Computational notebook: changes to a three-helix minibinder against a LiaF-like C-terminal domain

The target was the cell wall-active antibiotics response LiaF-like C-terminal domain-containing protein from a Chloroflexota bacterium, possibly a single domain of it: MEVDIDSMAAGWDLDLRNVNVRRLSVEGAVVDLKIQLPISAGETQVDVAAGVANVELVVPGGVSANIEIDSPLGSTQVDPNRFVETQEGFRSIRYSETGHRVDIDVEALSANVTVN
The binder was a minibinder of 74 residues, which started as: SNEERRRFERKKETYIRRIKKLIEYLKEKGLDKLAAELEAILKALEEAEDKEEKDEVLDELAEVVVEIMEAIEQ

Predicted structure:
């Protein structure tokens, strides 16, 4: 399943924990987004593009995440016990390519990103 | 380096696209002064030729972003 959301201003609370999603794309000028990511969908790609964004990502246990953030203004908050910083963002400490995983790309002018 | 040049151009194009979308939003909301400020930022960014010039534009953008966030919280 592929989902595309393009709205000038949007607040979305997406529960994908039991949804088989391959690609989710969210684009807007002002975006307020919460995503509970799939538990067992194999590989999921999430792309977020905004001018100003507030993004909360909930990564289930047992799911590997790679998160890339290109936002010159704003902030990020992650649990250092679950994620390590990379050159482009954050990745699960025990990242596995053979299990379920999510690849997340956030591009904005100013984004506040929380990864739970 | 060539890697630095490619990264500069990619980031510049991305920021231009994000600014243009935000300008459209501000005009729709009737926030014409903020839209005009972003149009000036956009022009400066399009004319930026290196990382230092881009970073100066981003510093100006940061101030405008604060005003935008305050305005949209209404």
């Amino acid at each position: 399943m592929e989902v595309d959301i393009d709205s000038m201003a949007a607040g979305w609370d997406l529960d994908l924990r039991n949804v088989n999603v391959r690609r989710l794309s969210v684009e807007g000028a002002v975006v307020d987004l919460k995503i509970q990511l799939p538990i067992s969908a194999g590989e999921t790609q999430v792309d977020v593009a905004a001018g100003v964004a507030n993004v909360e990502l909930v990564v289930p246990g047992g799911v590997s995440a790679n998160i890339e953030i290109d936002s010159p203004l704003g902030s990020t908050q992650v649990d250092p016990n679950r994620f390590v910083e990379t050159q482009e963002g954050f990745r699960s400490i025990r990242y596995s390519e053979t299990g379920h995983r999510v690849d997340i790309d956030v591009e904005a002018l100013s984004a506040n990103v929380t990864v739970n | 380096s060539n890697e630095e040049r490619r990264r500069f151009e990619r980031k510049k194009e991305t920021y231009i696209r994000r600014i243009k979308k935000l300008i459209e939003y501000l005009k729709e909301k009737g926030l014409d002064k903020l839209a005009a400020e972003l149009e000036a930022i956009l022009k400066a960014l399009e004319e930026a030729e290196d990382k230092e010039e881009k970073d100066e534009v981003l510093d100006e953008l940061a101030e405008v972003v604060v005003e935008i966030m305050e305005a949209i919280e209404q």

Every structure and every outcome below was computed by a prediction model; no binding was measured in an assay.

The site on the target was mostly strand, with a few loop residues at its edges. It mixed acidic residues (Asp6, Glu27, Asp70, Glu107) with small or greasy ones (Ala29, Val30, Ala50, Val52, Leu109). The binder met it with helix 1 and helix 3. On helix 1, Tyr15 and Ile19 lay against target Leu109, Arg18 formed a salt bridge with Glu27, Lys21 formed one with Asp6, and Tyr25 covered Met8, Ala9, Ala29 and Val30. On helix 3, Leu58, Leu61 and Ala62 sat near Pro72, Leu73 and Leu109, while Met69 and Ile72 reached Val52 and Val30.

The first mutant carried two changes on helix 1, Ile19 to Met and Lys21 to Arg. Put simply, the pair was predicted to make this binder stick to the target more tightly, and it became the running best. Met19 stayed against Leu109, as Ile19 had. Arg21 kept the salt bridge with Asp6, added one with Glu27, and touched Met8 as well as Gly28 and Ala29. The binder's Thr14 also gained a hydrogen bond to Glu107. Arginine's charge suits two neighboring acids, which may have helped, but the two changes were not separated.

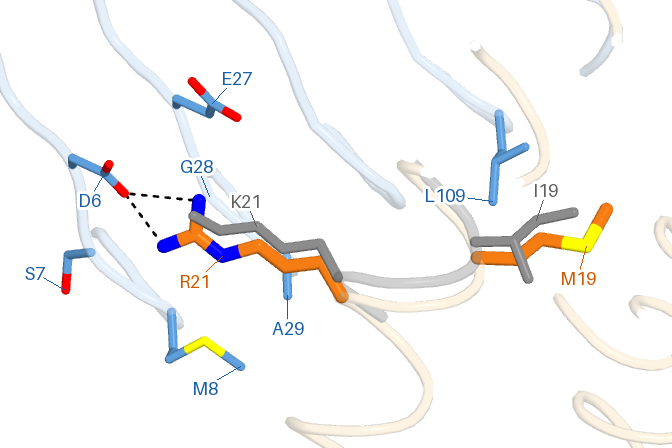
Close-up of Lys21 to Arg and Ile19 to Met, with old side chains gray, new ones orange and target residues, including Asp6, Glu27 and Leu109, blue. The close-ups each come from a single predicted structure, whose polar contacts are dashed; a bond that most other predictions lack is treated as absent in the text.

The next mutant changed Leu22 to Phe and Glu24 to Pro, both on helix 1. The double variant behaved as a badly compromised binder in the prediction, and the running best stayed. Leu22 had rested on Ala29 and Glu24 on Met8. The model settled on no reliable placement for the mutant, so its new contacts could not be read. Proline fits poorly inside a helix, a likely contributor, though the mutant could not say which change did the harm.

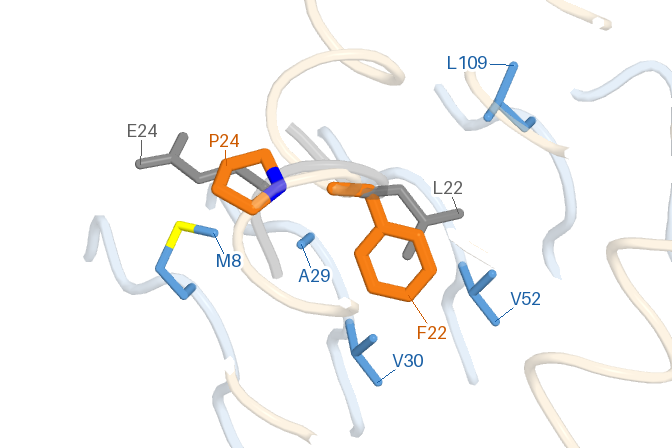
Close-up of Leu22 to Phe and Glu24 to Pro, laid onto the earlier design's pose, near target Met8, Ala29 and Val30.

Then came Arg18 to Asn, alone, in the middle of helix 1. If this change went ahead, the running best would be much the better predicted binder, so it was not carried forward. Arg18 had paired with Glu27 and lain against Ala50 and Leu109. Asn18 kept those two neighbors and its side chain hydrogen-bonded to the backbone of Ala50 and Glu107, but the salt bridge was gone, as was Thr14's bond to Glu107. Lost charge pairing may be part of the reason; the new hydrogen bonds leave the size of the drop unexplained.

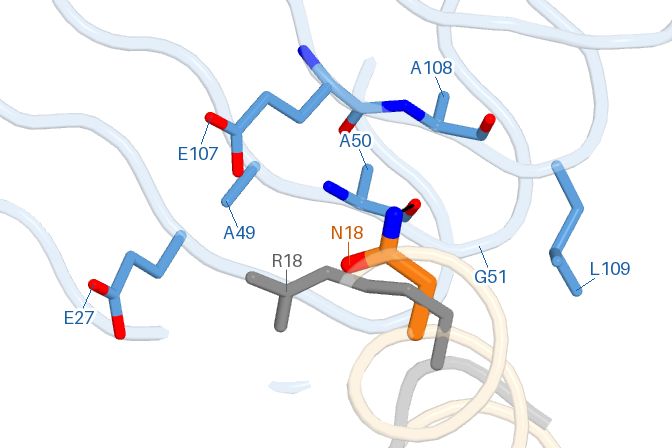
Close-up of Arg18 to Asn, with target Glu27, Ala50, Glu107 and Leu109.

Met69 to Lys was tried on helix 3. Once this variant was considered, binding was expected to increase relative to the running best, and the change was kept. Met69 had only touched Val52. Lys69 held that contact and added a hydrogen bond to Ser110, while Tyr15 picked up a hydrogen bond to Asp70. A polar tip on a long side chain probably suits this spot, where a greasy residue and a polar one sit close together.

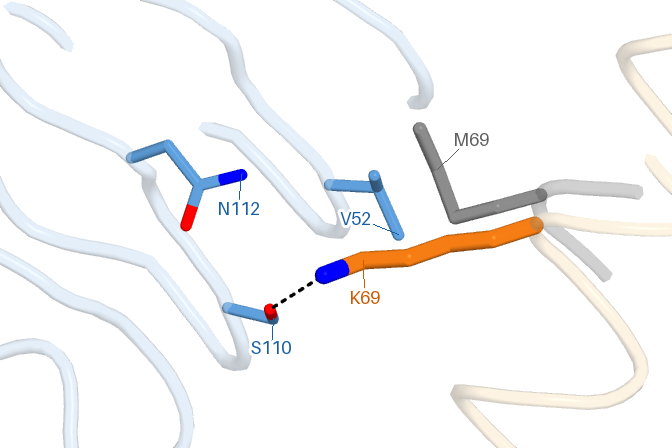
Close-up of Met69 to Lys, with target Val52, Ser110 and Asn112.

Glu24 to Pro was then tested by itself on helix 1. Modeling suggested that, upon this change, the binder lost much of its affinity for the target, and it was dropped. Pro24 still touched Met8, as Glu24 had, and Arg17 and Arg18 even gained salt bridges with Glu107. On helix 3, though, Leu58 came away from Pro72 and Leu61 from Leu109. The likeliest reason is strain on the helix, since proline lacks the backbone hydrogen that helices use.

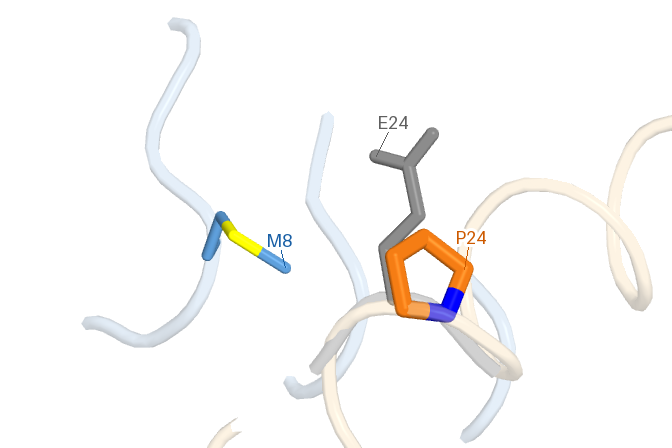
Close-up of Glu24 to Pro, with target Met8.

Position 18 came up again with Arg18 to Ile. Put simply, this change was predicted to make the binder stick to the target far less tightly, and the running best stayed. Ile18 kept to Ala49, Ala50 and Leu109 and added Ala108, but gave up the salt bridge with Glu27. Arg17 formed one with Glu27 instead. A purely greasy side chain offers the nearby acids nothing, which probably counted against it.

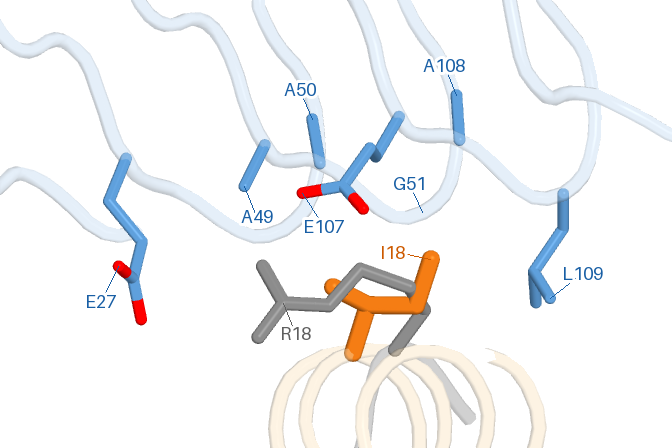
Close-up of Arg18 to Ile, with target Glu27, Ala50, Ala108 and Leu109.

Tyr15 to Phe removed a single hydroxyl from helix 1. The Phe15 variant behaved as a severely compromised binder in the prediction and was not kept. Tyr15 had hydrogen-bonded to Asp70 while lying against Pro72 and Leu109. Phe15 kept the two greasy neighbors but lost all contact with Asp70. The missing polar link to that acid is the plain candidate for the loss.

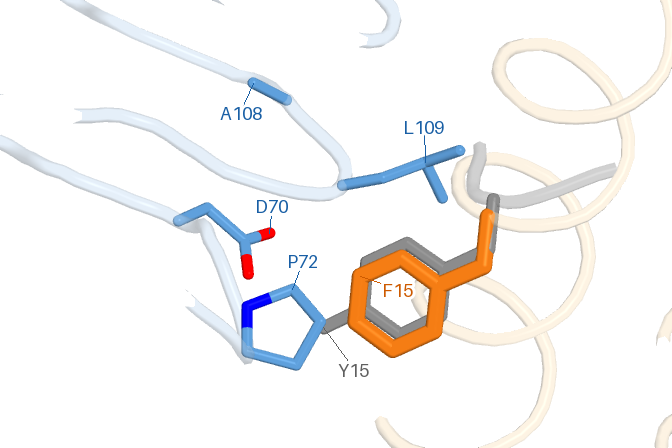
Close-up of Tyr15 to Phe, with target Asp70, Pro72 and Leu109.

Tyr25 to Arg followed, further along helix 1. If it went ahead, the running best would be by far the better predicted binder, so Tyr25 stayed. It had covered Met8, Ala9, Ala29 and Val30. Arg25 formed a salt bridge with Asp6 but kept only Met8 of those four, and the whole binder shifted in its placement. One new charge pair probably did not repay the lost greasy contact.

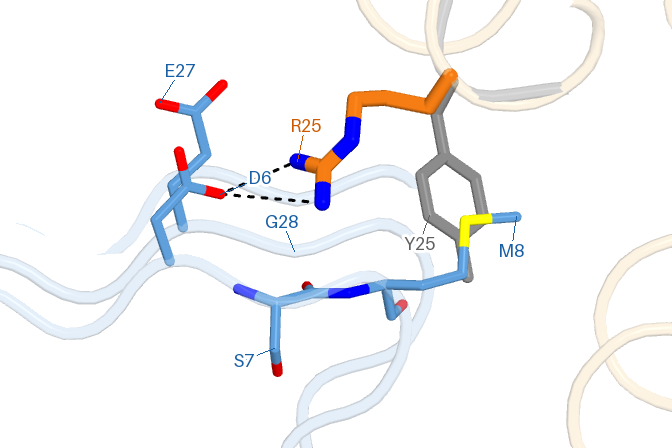
Close-up of Tyr25 to Arg, with the old binder laid onto the new pose, near target Asp6, Met8 and Glu27.

Lys54 to Met was a change on helix 3, away from the interface. Once this variant was considered, binding was expected to increase relative to the running best, and Met54 was carried forward. Neither Lys54 nor Met54 held a steady contact with the target. Elsewhere Arg17 gained a salt bridge with Glu107 and Arg18 reached Ala108, while Val65 left Leu73. The contacts do not explain clearly why the change helped.

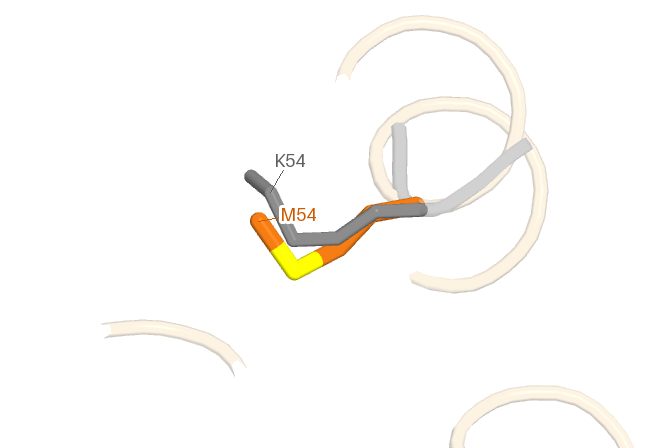
Close-up of Lys54 to Met, with no target residue close enough to be drawn.

Met19 to Leu swapped one greasy side chain for another on helix 1. Modeling suggested that, upon this change, the binder about retained its affinity for the target, so the running best kept Met19. Both residues lay against Leu109. Lys11 lost a salt bridge with Asp70 and Arg18 its touch on Ala108, without a clear predicted cost. The two side chains are similar in size and greasiness, which fits the near tie.

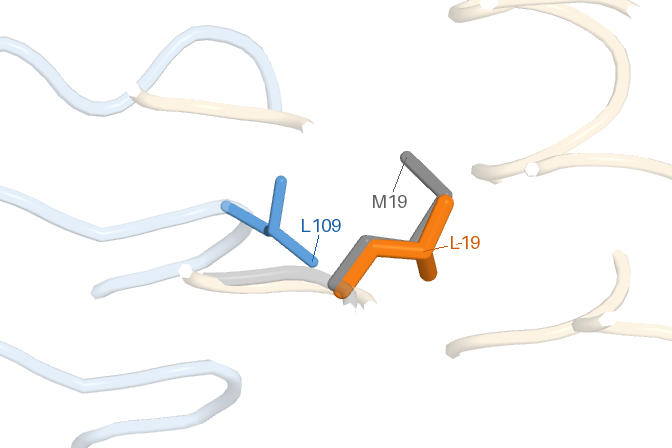
Close-up of Met19 to Leu, with target Leu109.

Tyr15 to Arg put a positive charge at position 15. Put simply, the change was predicted to make the binder stick to the target about as before, and Tyr15 was retained. Its hydrogen bond to Asp70 gave way to a salt bridge from Arg15, which still lay against Pro72 and Leu109. Lys11 lost its own salt bridge with Asp70, and Arg17 lost the one with Glu107. Keeping a polar partner for Asp70 may be why this change was tolerated where Phe was not.

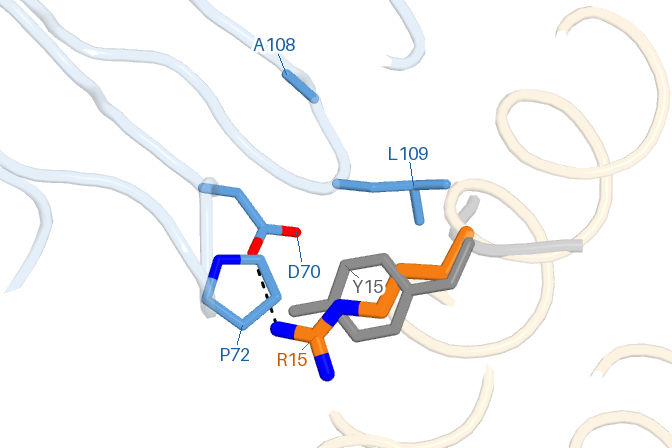
Close-up of Tyr15 to Arg, with target Asp70, Pro72 and Leu109.

The next mutant joined Arg18 to Asn, on helix 1, with Val65 to Met, on helix 3. The double variant behaved as a binder roughly equivalent to the running best in the prediction, and was not carried forward. Arg18 by now paired with both Glu27 and Glu107. Asn18 gave up those charges for hydrogen bonds to the backbone of Ala50 and Glu107. Val65 had only grazed the target; the longer Met65 settled against Leu73, Leu109 and Ser110. That added contact may have offset some loss, but the pair was not separated.

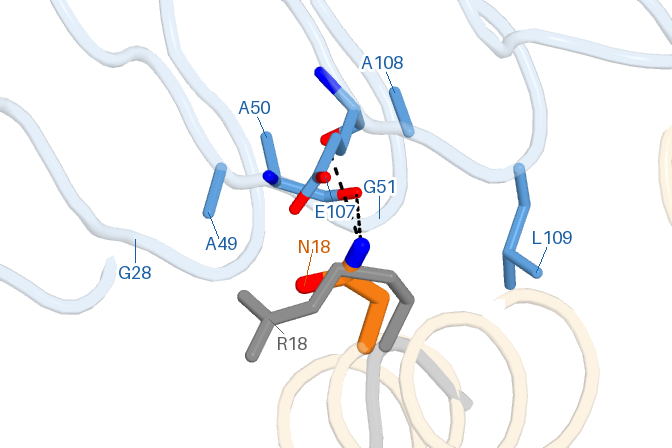
Close-up of Arg18 to Asn, with target Ala50, Gly51, Glu107 and Leu109.

Three changes on helix 1 came together: Tyr15 to Trp, Glu24 to Arg and Glu28 to Arg. If they went ahead, the running best would be the better predicted binder, so all three were dropped. Trp15 kept Pro72 and Leu109 but lost Asp70, as Phe15 had. Arg24 touched Met8 more weakly than Glu24, and position 28 stayed at the fringe of Met8. The lost link to Asp70 is a reasonable suspect, though no single change can be blamed.

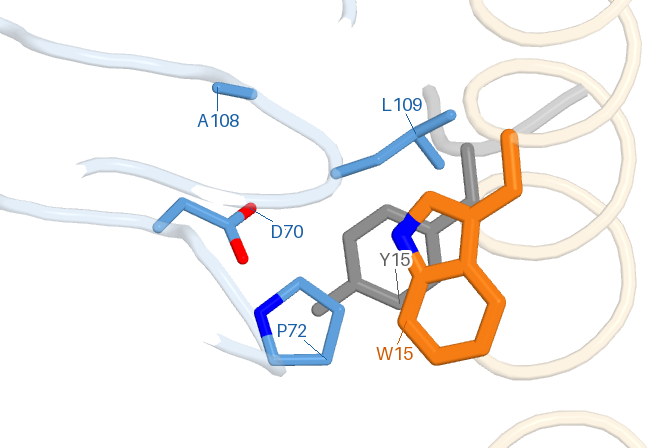
Close-up of Tyr15 to Trp, with target Asp70, Pro72 and Leu109.

Thr14 to Ser and Arg18 to Asn, neighbors on helix 1, were paired next. Once this variant was considered, binding was expected to stay about level with the running best, which was left unchanged. Ser14 met Glu107 more lightly than Thr14 had. Asn18 again traded the salt bridges with Glu27 and Glu107 for hydrogen bonds to the backbone of Ala50 and Glu107, and kept Leu109. Those bonds may make up for the lost charge pairs in this version of the binder.

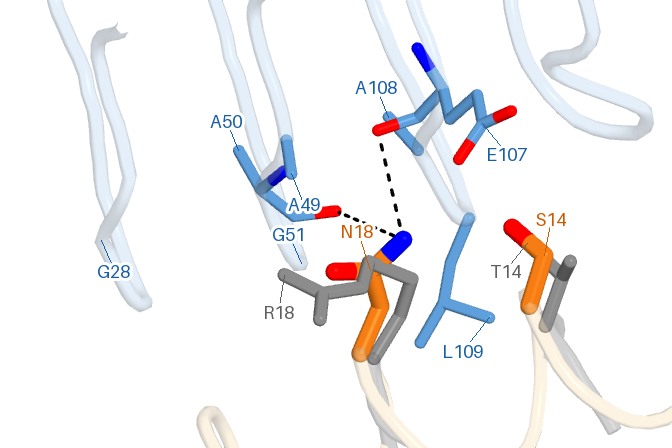
Close-up of Arg18 to Asn and Thr14 to Ser, with target Ala50, Glu107 and Leu109.

Another triple mutant on helix 1 held Arg18 to Lys, Leu22 to Tyr and Glu28 to Ser. Modeling suggested that, upon these changes, the binder lost much of its affinity for the target, and none was kept. Lys18 paired with Asp70 and Glu107 but left Glu27 and the alanines. Tyr22 moved from Ala29 to Ala50, Gly51 and Leu109, and Ser28 had no steady contact. Tyr15 lost its hold on Asp70. Crowding from the bulkier Tyr22 is possible, but the changes were not separated.

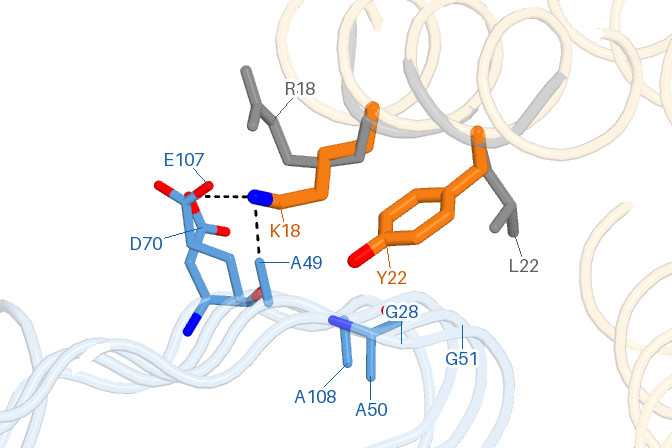
Close-up of Arg18 to Lys and Leu22 to Tyr, with the old binder laid onto the new pose, near target Ala50, Gly51, Asp70 and Glu107.

Thr14 to Ser, Tyr15 to Arg and Arg18 to Asn were then combined on helix 1. Put simply, the trio was predicted to make the binder stick to the target more tightly, and it became the running best. Ser14 hydrogen-bonded to Glu107, Arg15 formed a salt bridge with Asp70, and Asn18 hydrogen-bonded to the backbone of Ala50 and Glu107. Lys11 switched its salt bridge from Asp70 to Glu88. Arg15 alone, and Ser14 with Asn18, had each come out about level, so the gain seems to belong to the combination. Spreading the polar partners over several acids may be the reason.

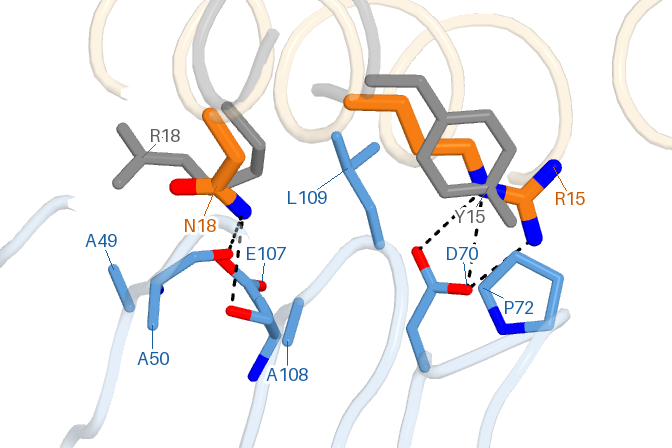
Close-up of Arg18 to Asn and Tyr15 to Arg, with target Ala50, Asp70, Pro72 and Glu107.

Leu58 to Tyr was tried on helix 3. The Tyr58 variant behaved as a compromised binder in the prediction, and Leu58 stayed. Leu58 had rested on Pro72; Tyr58 touched both Pro72 and Leu73, yet Arg15 lost its contact with Leu109. The larger ring may have disturbed its surroundings, but the contacts explain the drop only in part.

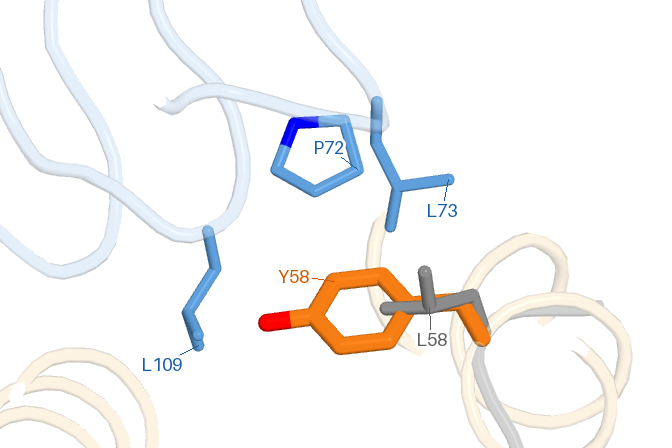
Close-up of Leu58 to Tyr, with target Pro72, Leu73 and Leu109.

The overall best was therefore the mutant with Ser14, Arg15 and Asn18, built on the earlier Met19, Arg21, Met54 and Lys69. It was predicted to bind far better than the starting design, with a confidently modelled interface: SNEERRRFERKKESRIRNMKRLIEYLKEKGLDKLAAELEAILKALEEAEDKEEMDEVLDELAEVVVEIKEAIEQ

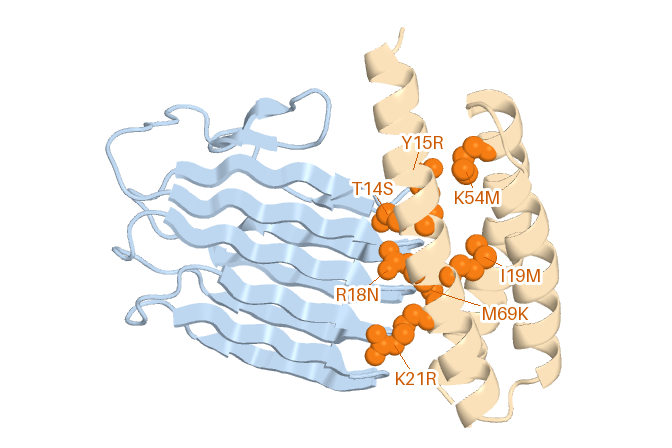
The whole final complex, with the target pale blue, the binder pale orange and the side chains that differ from the start shown as orange spheres.

Taken together, the predictions favor a binder that answers this target's acids while keeping its greasy contacts covered. Position 15 wants a side chain that can hold Asp70 and still lie against Pro72 and Leu109: Tyr and Arg did so, whereas Phe lost the acid and fared far worse, and Trp lost it too in a weaker triple mutant. Position 21 appears to suit a positive charge facing Asp6, though the gain from Arg came together with Met19. At position 19, Met and Leu were about equal against Leu109.

Position 18 depends on its surroundings. Asn was costly alone in an early version, level in two later pairs, and part of a winning trio; Ile was poor, and Lys appeared only in a poor triple mutant. Position 25 favors Tyr, whose broad contact with Met8, Ala9, Ala29 and Val30 a charged Arg did not replace. On helix 3, position 69 favors a long side chain with a polar end, such as Lys, to touch Val52 and reach Ser110, and position 58 favors Leu over the bulkier Tyr. Above all, the predictions warn against proline at position 24, and against giving up the polar link to Asp70. The benefit of Met54 remains unexplained, so it is weak ground for a general rule.